Target, the Os04g0348600 protein from Oryza (rice), possibly one domain of it: MAQRVGHSADGVFVMIVDEDKSHANFARGMLSSLNFHVIVYSSPVNALVFLENNAQDVAVVLAAVDMKQLSGFQFLEAARVKRQDLQVISK

Starting binder, a 113-residue nanobody: EVQLVESGGGVVQPGGSLRLSCVASRIPFEDYDMAWYRQTPGNQRDWLATIYSDGATFYADSVKGRFTVSRDNAKNTVYLQMNSLRPEDTALYYCRDFGYGYWGQGTLVTVSS

Here is the predicted structure of the unmutated complex.
């Protein structure tokens, strides 16, 4: 898992879900500097829509705990329904 | 729903250049990250480059230094400038939106002598 997350040729993403765009963009910058391919969502609902059809492209999800549309915990639960082995980390 | 239309493909000699375009509709384009992929027959689509909504870019090692992704938010368009093309770059090229994950229909690039 970690090996594929660090290599862009496979098209596998680290997904960031955070309604605060400045926090999300900061995290993206840090992970991109470590050569991770990152995708960012400011809407947890839109992130779940993406996962519905593209869960196999995502290795790890980093979700903010305090989100208005869905809490980070509600998001984590919904995301694991889409793919059971998805690594999801709250922040 | 998002519609993505790629264009600019064609036949080019090795060492040549092409510029692909992808026009997106029915999205707040300036808010979405966009990417380019390519596919050869019998293979999965390979990721090439991502351009984020803030203009930052990220490239696959196989194309870094040869391909440049850019965007024009006023035209809802993302571009792929491809330089120093090689026969192994022959593929169907797709753009992808990261809002909903939709794909365009693709534009064919053929690099041959």
């Amino acid at each position: 898992m970690a090996q594929r997350v660090g290599h862009s040729a496979d098209g596998v993403f680290v997904m960031i879900v955070d309604e605060d765009k400045s926090h999300a963009n900061f995290a993206r910058g840090m992970l991109s500097s470590l050569n991770f391919h990152v995708i960012v969502y400011s809407s947890p609902v839109n992130a779940l829509v993406f996962l519905e059809n593209n869960a196999q492209d995502v290795a790890v999800v980093l979700a903010a705990v305090d989100m208005k549309q869905l809490s980070g915990f509600q998001f984590l639960e919904a995301a694991r329904v889409k793919r059971q082995d998805l690594q999801v980390i709250s922040k | 729903e998002v519609q993505l239309v790629e264009s600019g493909g064609g036949v080019v000699q090795p060492g040549g250049s092409l510029r692909l375009s992808c026009v997106a509709s029915r999205i707040p384009f300036e808010d979405y990250d966009m990417a380019w992929y390519r596919q050869t027959p019998g293979n999965q689509r390979d990721w090439l480059a991502t351009i984020y909504s803030d203009g930052a870019t990220f490239y696959a090692d196989s194309v870094k230094g040869r391909f440049t992704v850019s965007r024009d938010n006023a035209k809802n368009t993302v571009y792929l400038q491809m330089n120093s093309l090689r026969p192994e770059d022959t593929a169907l090229y797709y753009c992808r939106d990261f809002g909903y994950g939709y794909w365009g229909q693709g534009t064919l690039v053929t690099v041959s002598s």

The site centres on a target strand, V38 to Y41, and the loop residues N35, F36 and H37 before it. Nearby helices contribute R28, S32, V49, F50, N54 and D57, and another loop supplies F13.

Numbering runs sequentially along each chain rather than following an antibody scheme. All mutations are in the binder, and each variant is compared with the parent, the best design up to that point. The structures and binding effects are computed, and only experiments could confirm them.

## Variant 1

What does D33W/F98V do in CDR1 and CDR3?

Result: The variant is expected to be a far weaker binder, and no reliable complex emerges. In the parent, F98 rests against target F13, I39 and F50, and its backbone hydrogen-bonds to target Y41. Valine may underfill this hydrophobic patch, while tryptophan may crowd target V40, which D33 only grazes.

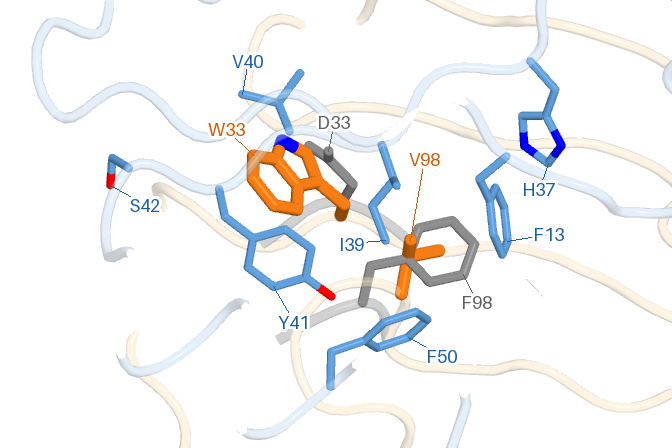
F98V and D33W, overlaid on the parent's pose near target F13, I39, V40 and F50, with old side chains gray, new ones orange and target residues blue. Each close-up shows one of several predicted models, with close polar atoms joined by dashes; only those that persist from model to model count as bonds in the text.

## Variant 2

How does Y52F/R96Y, in CDR2 and CDR3, fare?

Result: A much weaker binder is expected, with no dependable pose. Y52 lies against target R28 and V38 and hydrogen-bonds to the V38 backbone. R96 touches target F50, hydrogen-bonds to N54 and forms a salt bridge with D57. The mutations remove a hydroxyl and a positive charge, and either could matter.

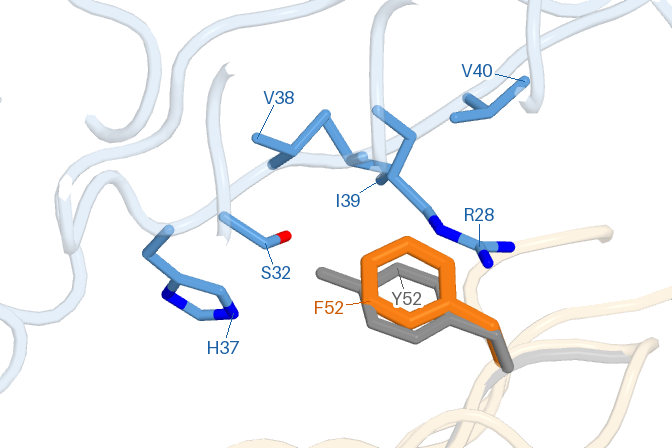
Y52F, overlaid on the parent's pose near target R28 and V38.

## Variant 3

What follows from adding charges to CDR2 and CDR3 with Y52R/G101D?

Result: This is expected to be a far weaker binder. Its placement is uncertain, but arginine would bring a positive charge close to target R28. Aspartate also adds bulk and charge where G101 skims target F50 and N54.

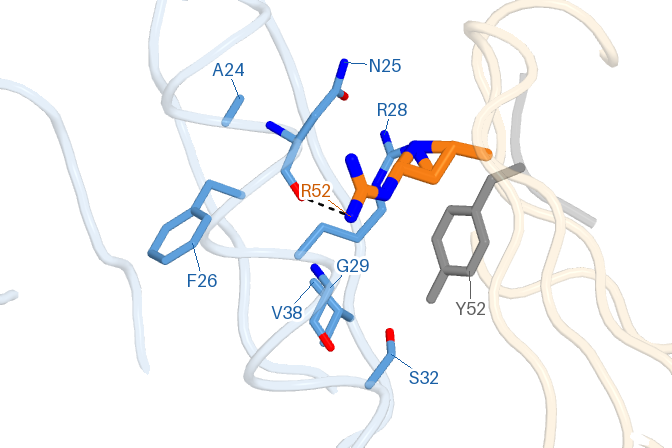
Y52R near target R28, S32 and V38.

## Variant 4

What about arginines in CDR2 and CDR3, T50R/F98R?

Result: Expect a much weaker binder, with no clear docking position. T50 hydrogen-bonds to target H37, a short reach that arginine may overshoot. R98 would put a charge into the hydrophobic patch that F98 occupies.

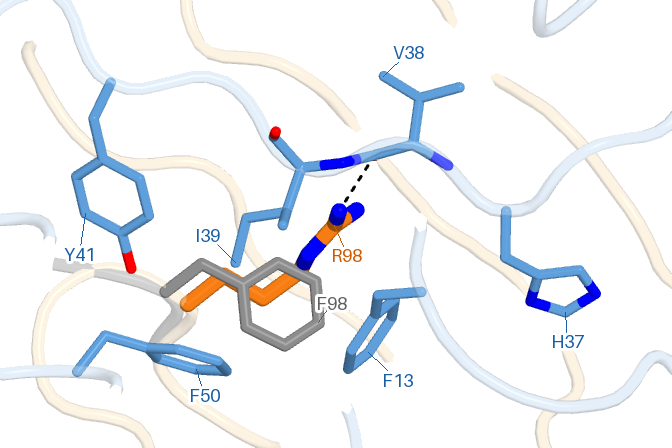
F98R near target F13, I39 and F50.

## Variant 5

How does D54W/Y100S, in CDR2 and CDR3, compare?

Result: The pair is expected to make a far weaker binder, and the complex is unresolved. Tryptophan cannot replace the salt bridge from D54 to target R28. Y100 only brushes target V49, F50 and N54, so the charge is the more visible loss, though the effects are not separated.

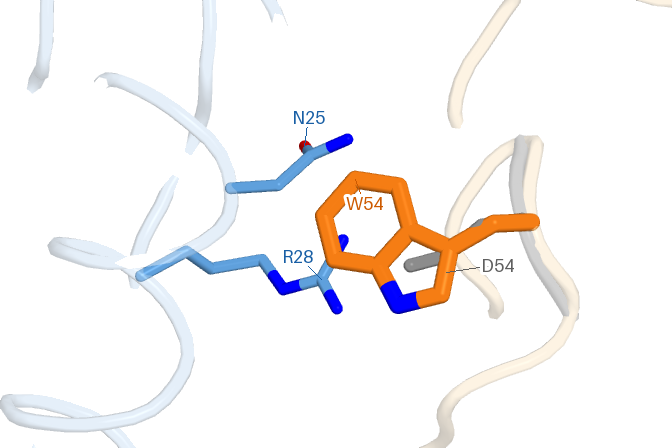
D54W, overlaid on the parent's pose near target N25 and R28.

## Variant 6

What happens with F58N/G99S, in CDR2 and CDR3?

Result: The variant is expected to be a stronger binder and becomes the parent. F58 leans on target N35, F36 and H37, whereas N58 hydrogen-bonds to the F36 backbone. Exposed loop backbone may suit an amide better than a ring. Position 99 makes only glancing contact before and after.

Elsewhere, D33 gains contact with target I39 and a hydrogen bond to the V40 backbone, and Y100 settles against target V49. The credit belongs to the pair.

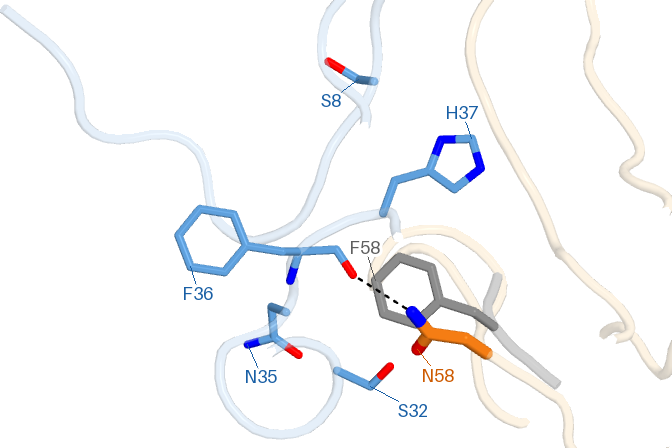
F58N near target N35, F36 and H37.

## Variant 7

How does the new parent respond to A56E/G101S, in CDR2 and CDR3?

Result: A far weaker binder is expected, without a trustworthy pose. A56 is just within reach of target R28, so glutamate might seem complementary. The contacts do not explain the drop, though the loop may need glycine's flexibility at 101.

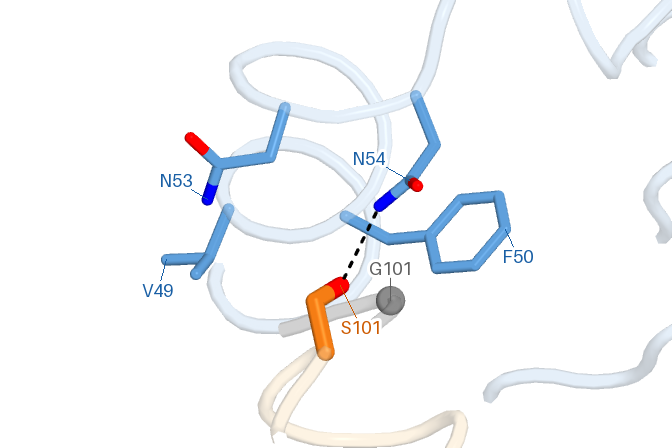
G101S near target F50 and N54.

## Variant 8

What does enlarging two CDR3 neighbours with Y100W/G101M do?

Result: This variant is expected to be a much weaker binder and finds no settled position. Y100 contacts target V49, and its backbone hydrogen-bonds to target N54. Extra bulk may push the loop off that helix.

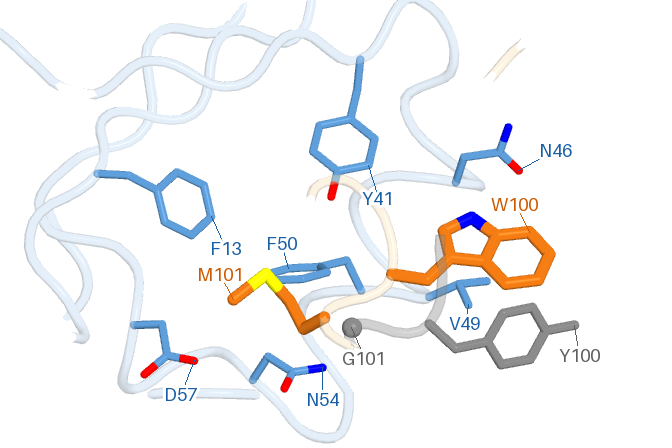
Y100W and G101M, overlaid on the parent's pose near target V49, F50 and N54.

## Variant 9

What is the effect of E30D/D33Q, both in CDR1?

Result: A stronger binder is expected, and both mutations are carried forward. Q33 keeps the hydrogen bond to the target V40 backbone and rests against V40 instead of I39. A longer, neutral side chain may suit this hydrophobic strand better. Position 30 has no lasting target contact either way, making Q33 the likelier contributor, though it is not tested alone. R96 loses its contact with target F50.

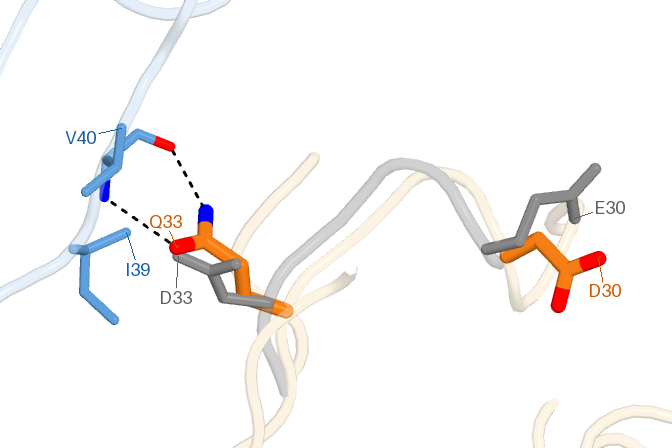
D33Q and E30D, with target I39 and V40.

## Variant 10

How does T50V/D54Y, within CDR2, fare?

Result: It is expected to be a weaker binder. Valine lacks the hydroxyl that bonds T50 to target H37. Y54 touches target N25 and hydrogen-bonds to R28, but the salt bridge is gone.

The pose shifts, costing W47 its hydrogen bond to target H37 and N58 its bonds to target S32 and F36. New contacts, Q33 with target I39 and Y52 with target V40, apparently do not compensate.

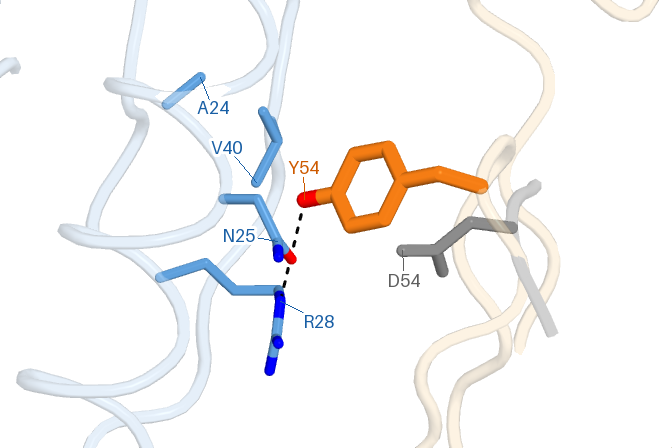
D54Y near target N25 and R28.

## Variant 11

What about D54T/F98M, in CDR2 and CDR3?

Result: Expect a far weaker binder. M98 retains the partners of F98, while T54 gives up the salt bridge to target R28 and merely grazes N25. That points toward the lost charge, although flexible methionine may also fill the patch less well than a ring.

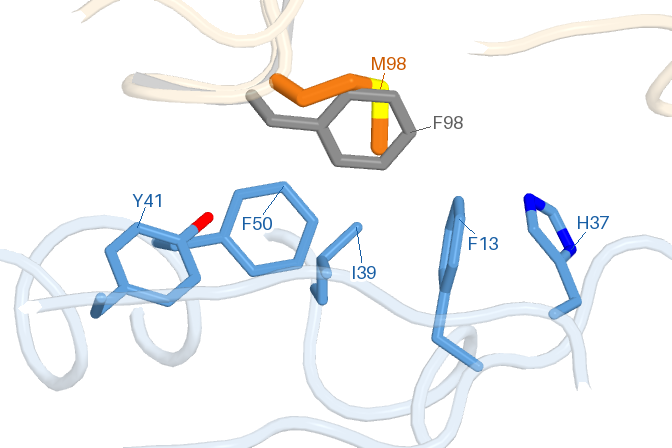
F98M near target F13, I39 and F50.

## Variant 12

What does A35S/D97P do in CDR1 and CDR3?

Result: The variant is expected to be a much weaker binder, with no credible pose. A35 and D97 have only slight contact with target H37 and F50, respectively, which explains little. Proline may distort CDR3 just before F98.

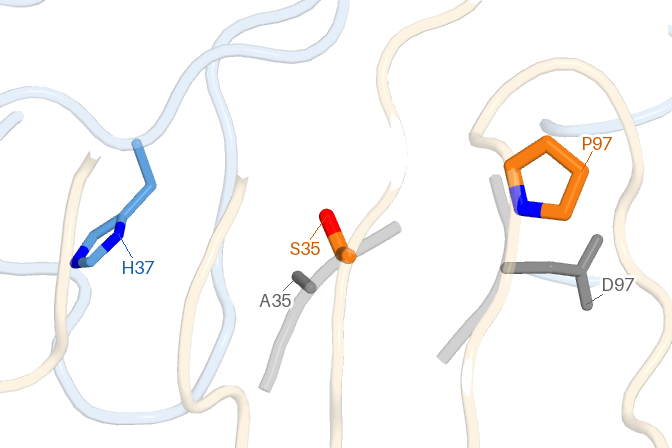
D97P and A35S, with target H37.

## Variant 13

How does the CDR2 pair Y52K/A56T compare?

Result: A far weaker binder is expected, and its position is undetermined. Y52 now lies across target R28, V38 and I39. Lysine would replace that broad ring with a charge that R28 may repel, while T56 adds a branched side chain nearby.

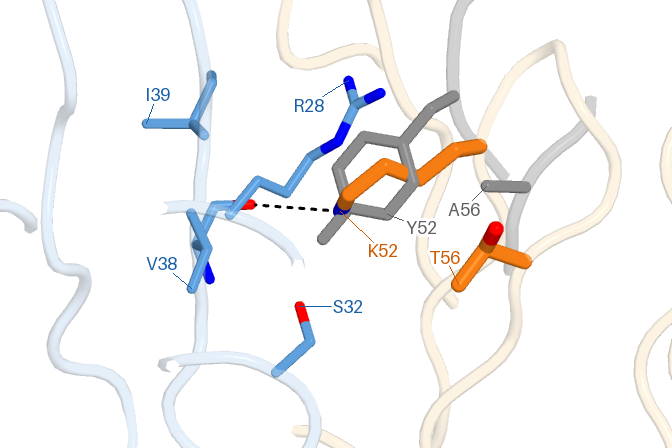
Y52K and A56T near target R28, V38 and I39.

## Variant 14

What happens when Y52S/Y100M replaces tyrosines in CDR2 and CDR3?

Result: This is expected to be a much weaker binder. M100 preserves the contacts with target V49 and N54. S52 hydrogen-bonds to target R28 but loses the ring's packing and the bond to the V38 backbone, the likelier cause. Q33 also loses its packing against target V40, while binder Y32 gains contacts with target Y41 and N46.

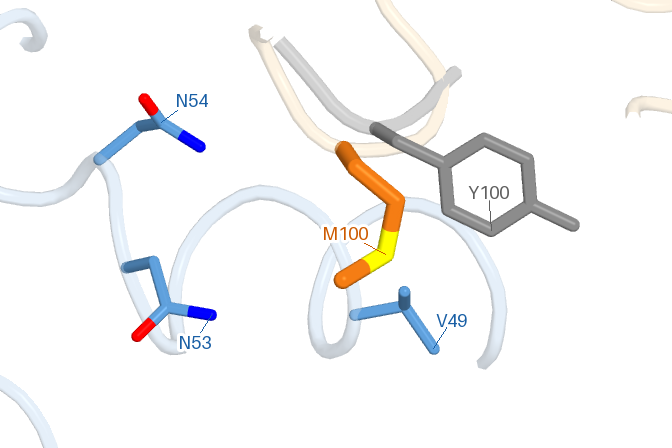
Y100M near target V49 and N54.

## Variant 15

What comes of Y52W/F98L, in CDR2 and CDR3?

Result: The pair is expected to give a far weaker binder. W52 covers target R28, V38 and V40 but lacks the bond to the V38 backbone, and L98 no longer reaches target F50. W47 and T50 lose their hydrogen bonds to target H37, as does N58 to target S32. A new salt bridge from D31 to target K21 appears insufficient.

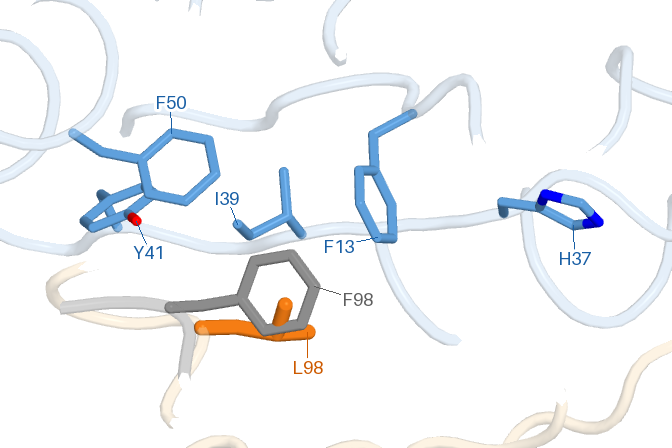
F98L near target F13, I39 and F50.

## Variant 16

How do two CDR3 tryptophans, R96W/F98W, fare?

Result: Expect a much weaker binder, with no reliable arrangement on the target. W96 cannot form arginine's salt bridge to target D57, and W98 may be too large for the patch that phenylalanine fills.

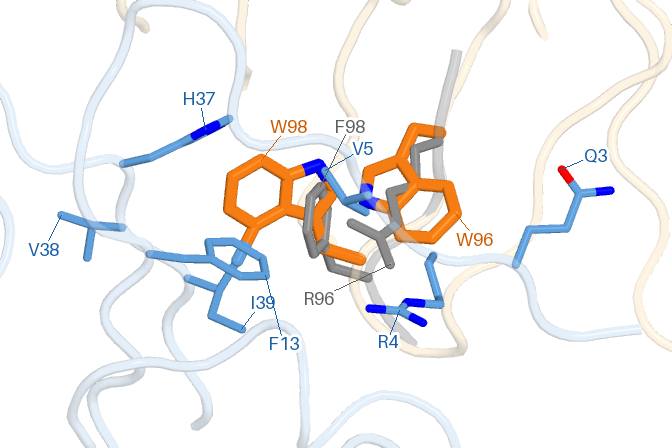
F98W and R96W, with target F13, H37 and I39.

## Variant 17

What does N58Y/R96Q do in CDR2 and CDR3?

Result: A far weaker binder is expected, and the pose is uncertain. Tyrosine puts a ring back where N58 hydrogen-bonds to target S32 and the F36 backbone. Glutamine can still donate hydrogen bonds but has no charge to pair with target D57.

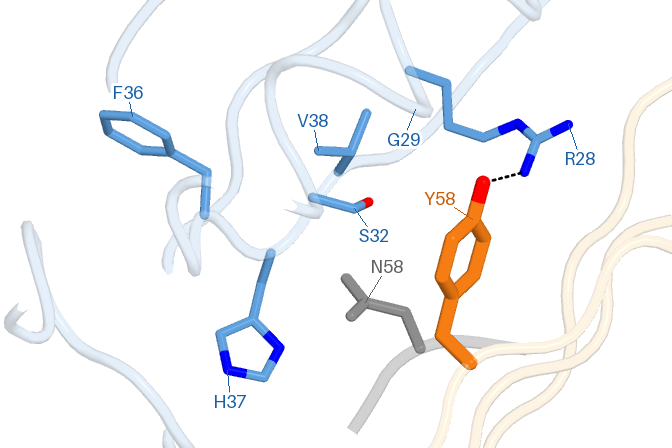
N58Y near target S32, F36 and H37.

## Variant 18

What follows from Q33V/Y52E, in CDR1 and CDR2?

Result: The variant is expected to be a much weaker binder, with no convincing complex. Valine's side chain cannot hydrogen-bond to the target V40 backbone. Glutamate might attract target R28, but is probably a poor substitute for a ring over V38 and I39.

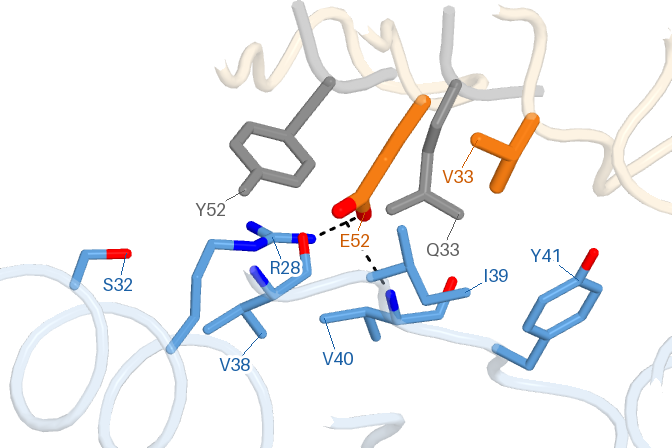
Y52E and Q33V near target R28, V38 and V40.

## Variant 19

How does Y52R/D54Y, within CDR2, compare?

Result: It is expected to be a far weaker binder. R52 sits close to the like-charged target R28, while Y54 loses the salt bridge and has no persistent contact. An attraction thus appears to give way to repulsion. The pose moves: F29 reaches target N46, but T50 and N58 lose their bonds to target H37 and F36.

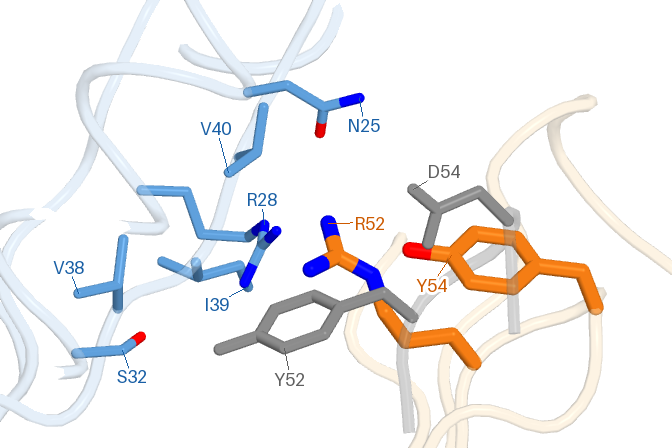
Y52R and D54Y near target R28 and V38.

## What the target wants

The best design is variant 9, carrying E30D/D33Q/F58N/G99S: EVQLVESGGGVVQPGGSLRLSCVASRIPFDDYQMAWYRQTPGNQRDWLATIYSDGATNYADSVKGRFTVSRDNAKNTVYLQMNSLRPEDTALYYCRDFSYGYWGQGTLVTVSS

It is expected to be a far stronger binder than the start, and its modelled interface is moderately confident.

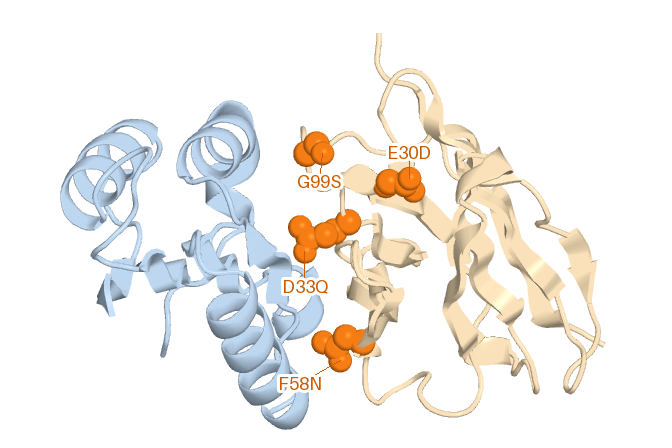
The final complex, with the target pale blue, the binder pale orange and side chains that differ from the start as orange spheres.

The predictions favor hydrogen bonds to the target's backbone: from Q33 to V40, Y52 to V38, N58 to F36, and the F98 backbone to Y41. They favor tyrosine at 52, combining a flat ring with a hydroxyl, and phenylalanine at 98 against target F13, I39 and F50. Amides appear to suit 33 and 58.

Complementary charges flank this core, with D54 meeting target R28 and R96 meeting target D57. W47 and T50 hydrogen-bond to target H37, framework residues D61 and K64 bond to target N35, and Y100 rests on target V49. Binder D46 remains near the like-charged target D10, an untested mismatch.

The predictions argue against positive charge at 52, losing either salt bridge, resizing 52 or 98, and replacing G101. Because every variant changes two residues, these preferences are inferences from pairs.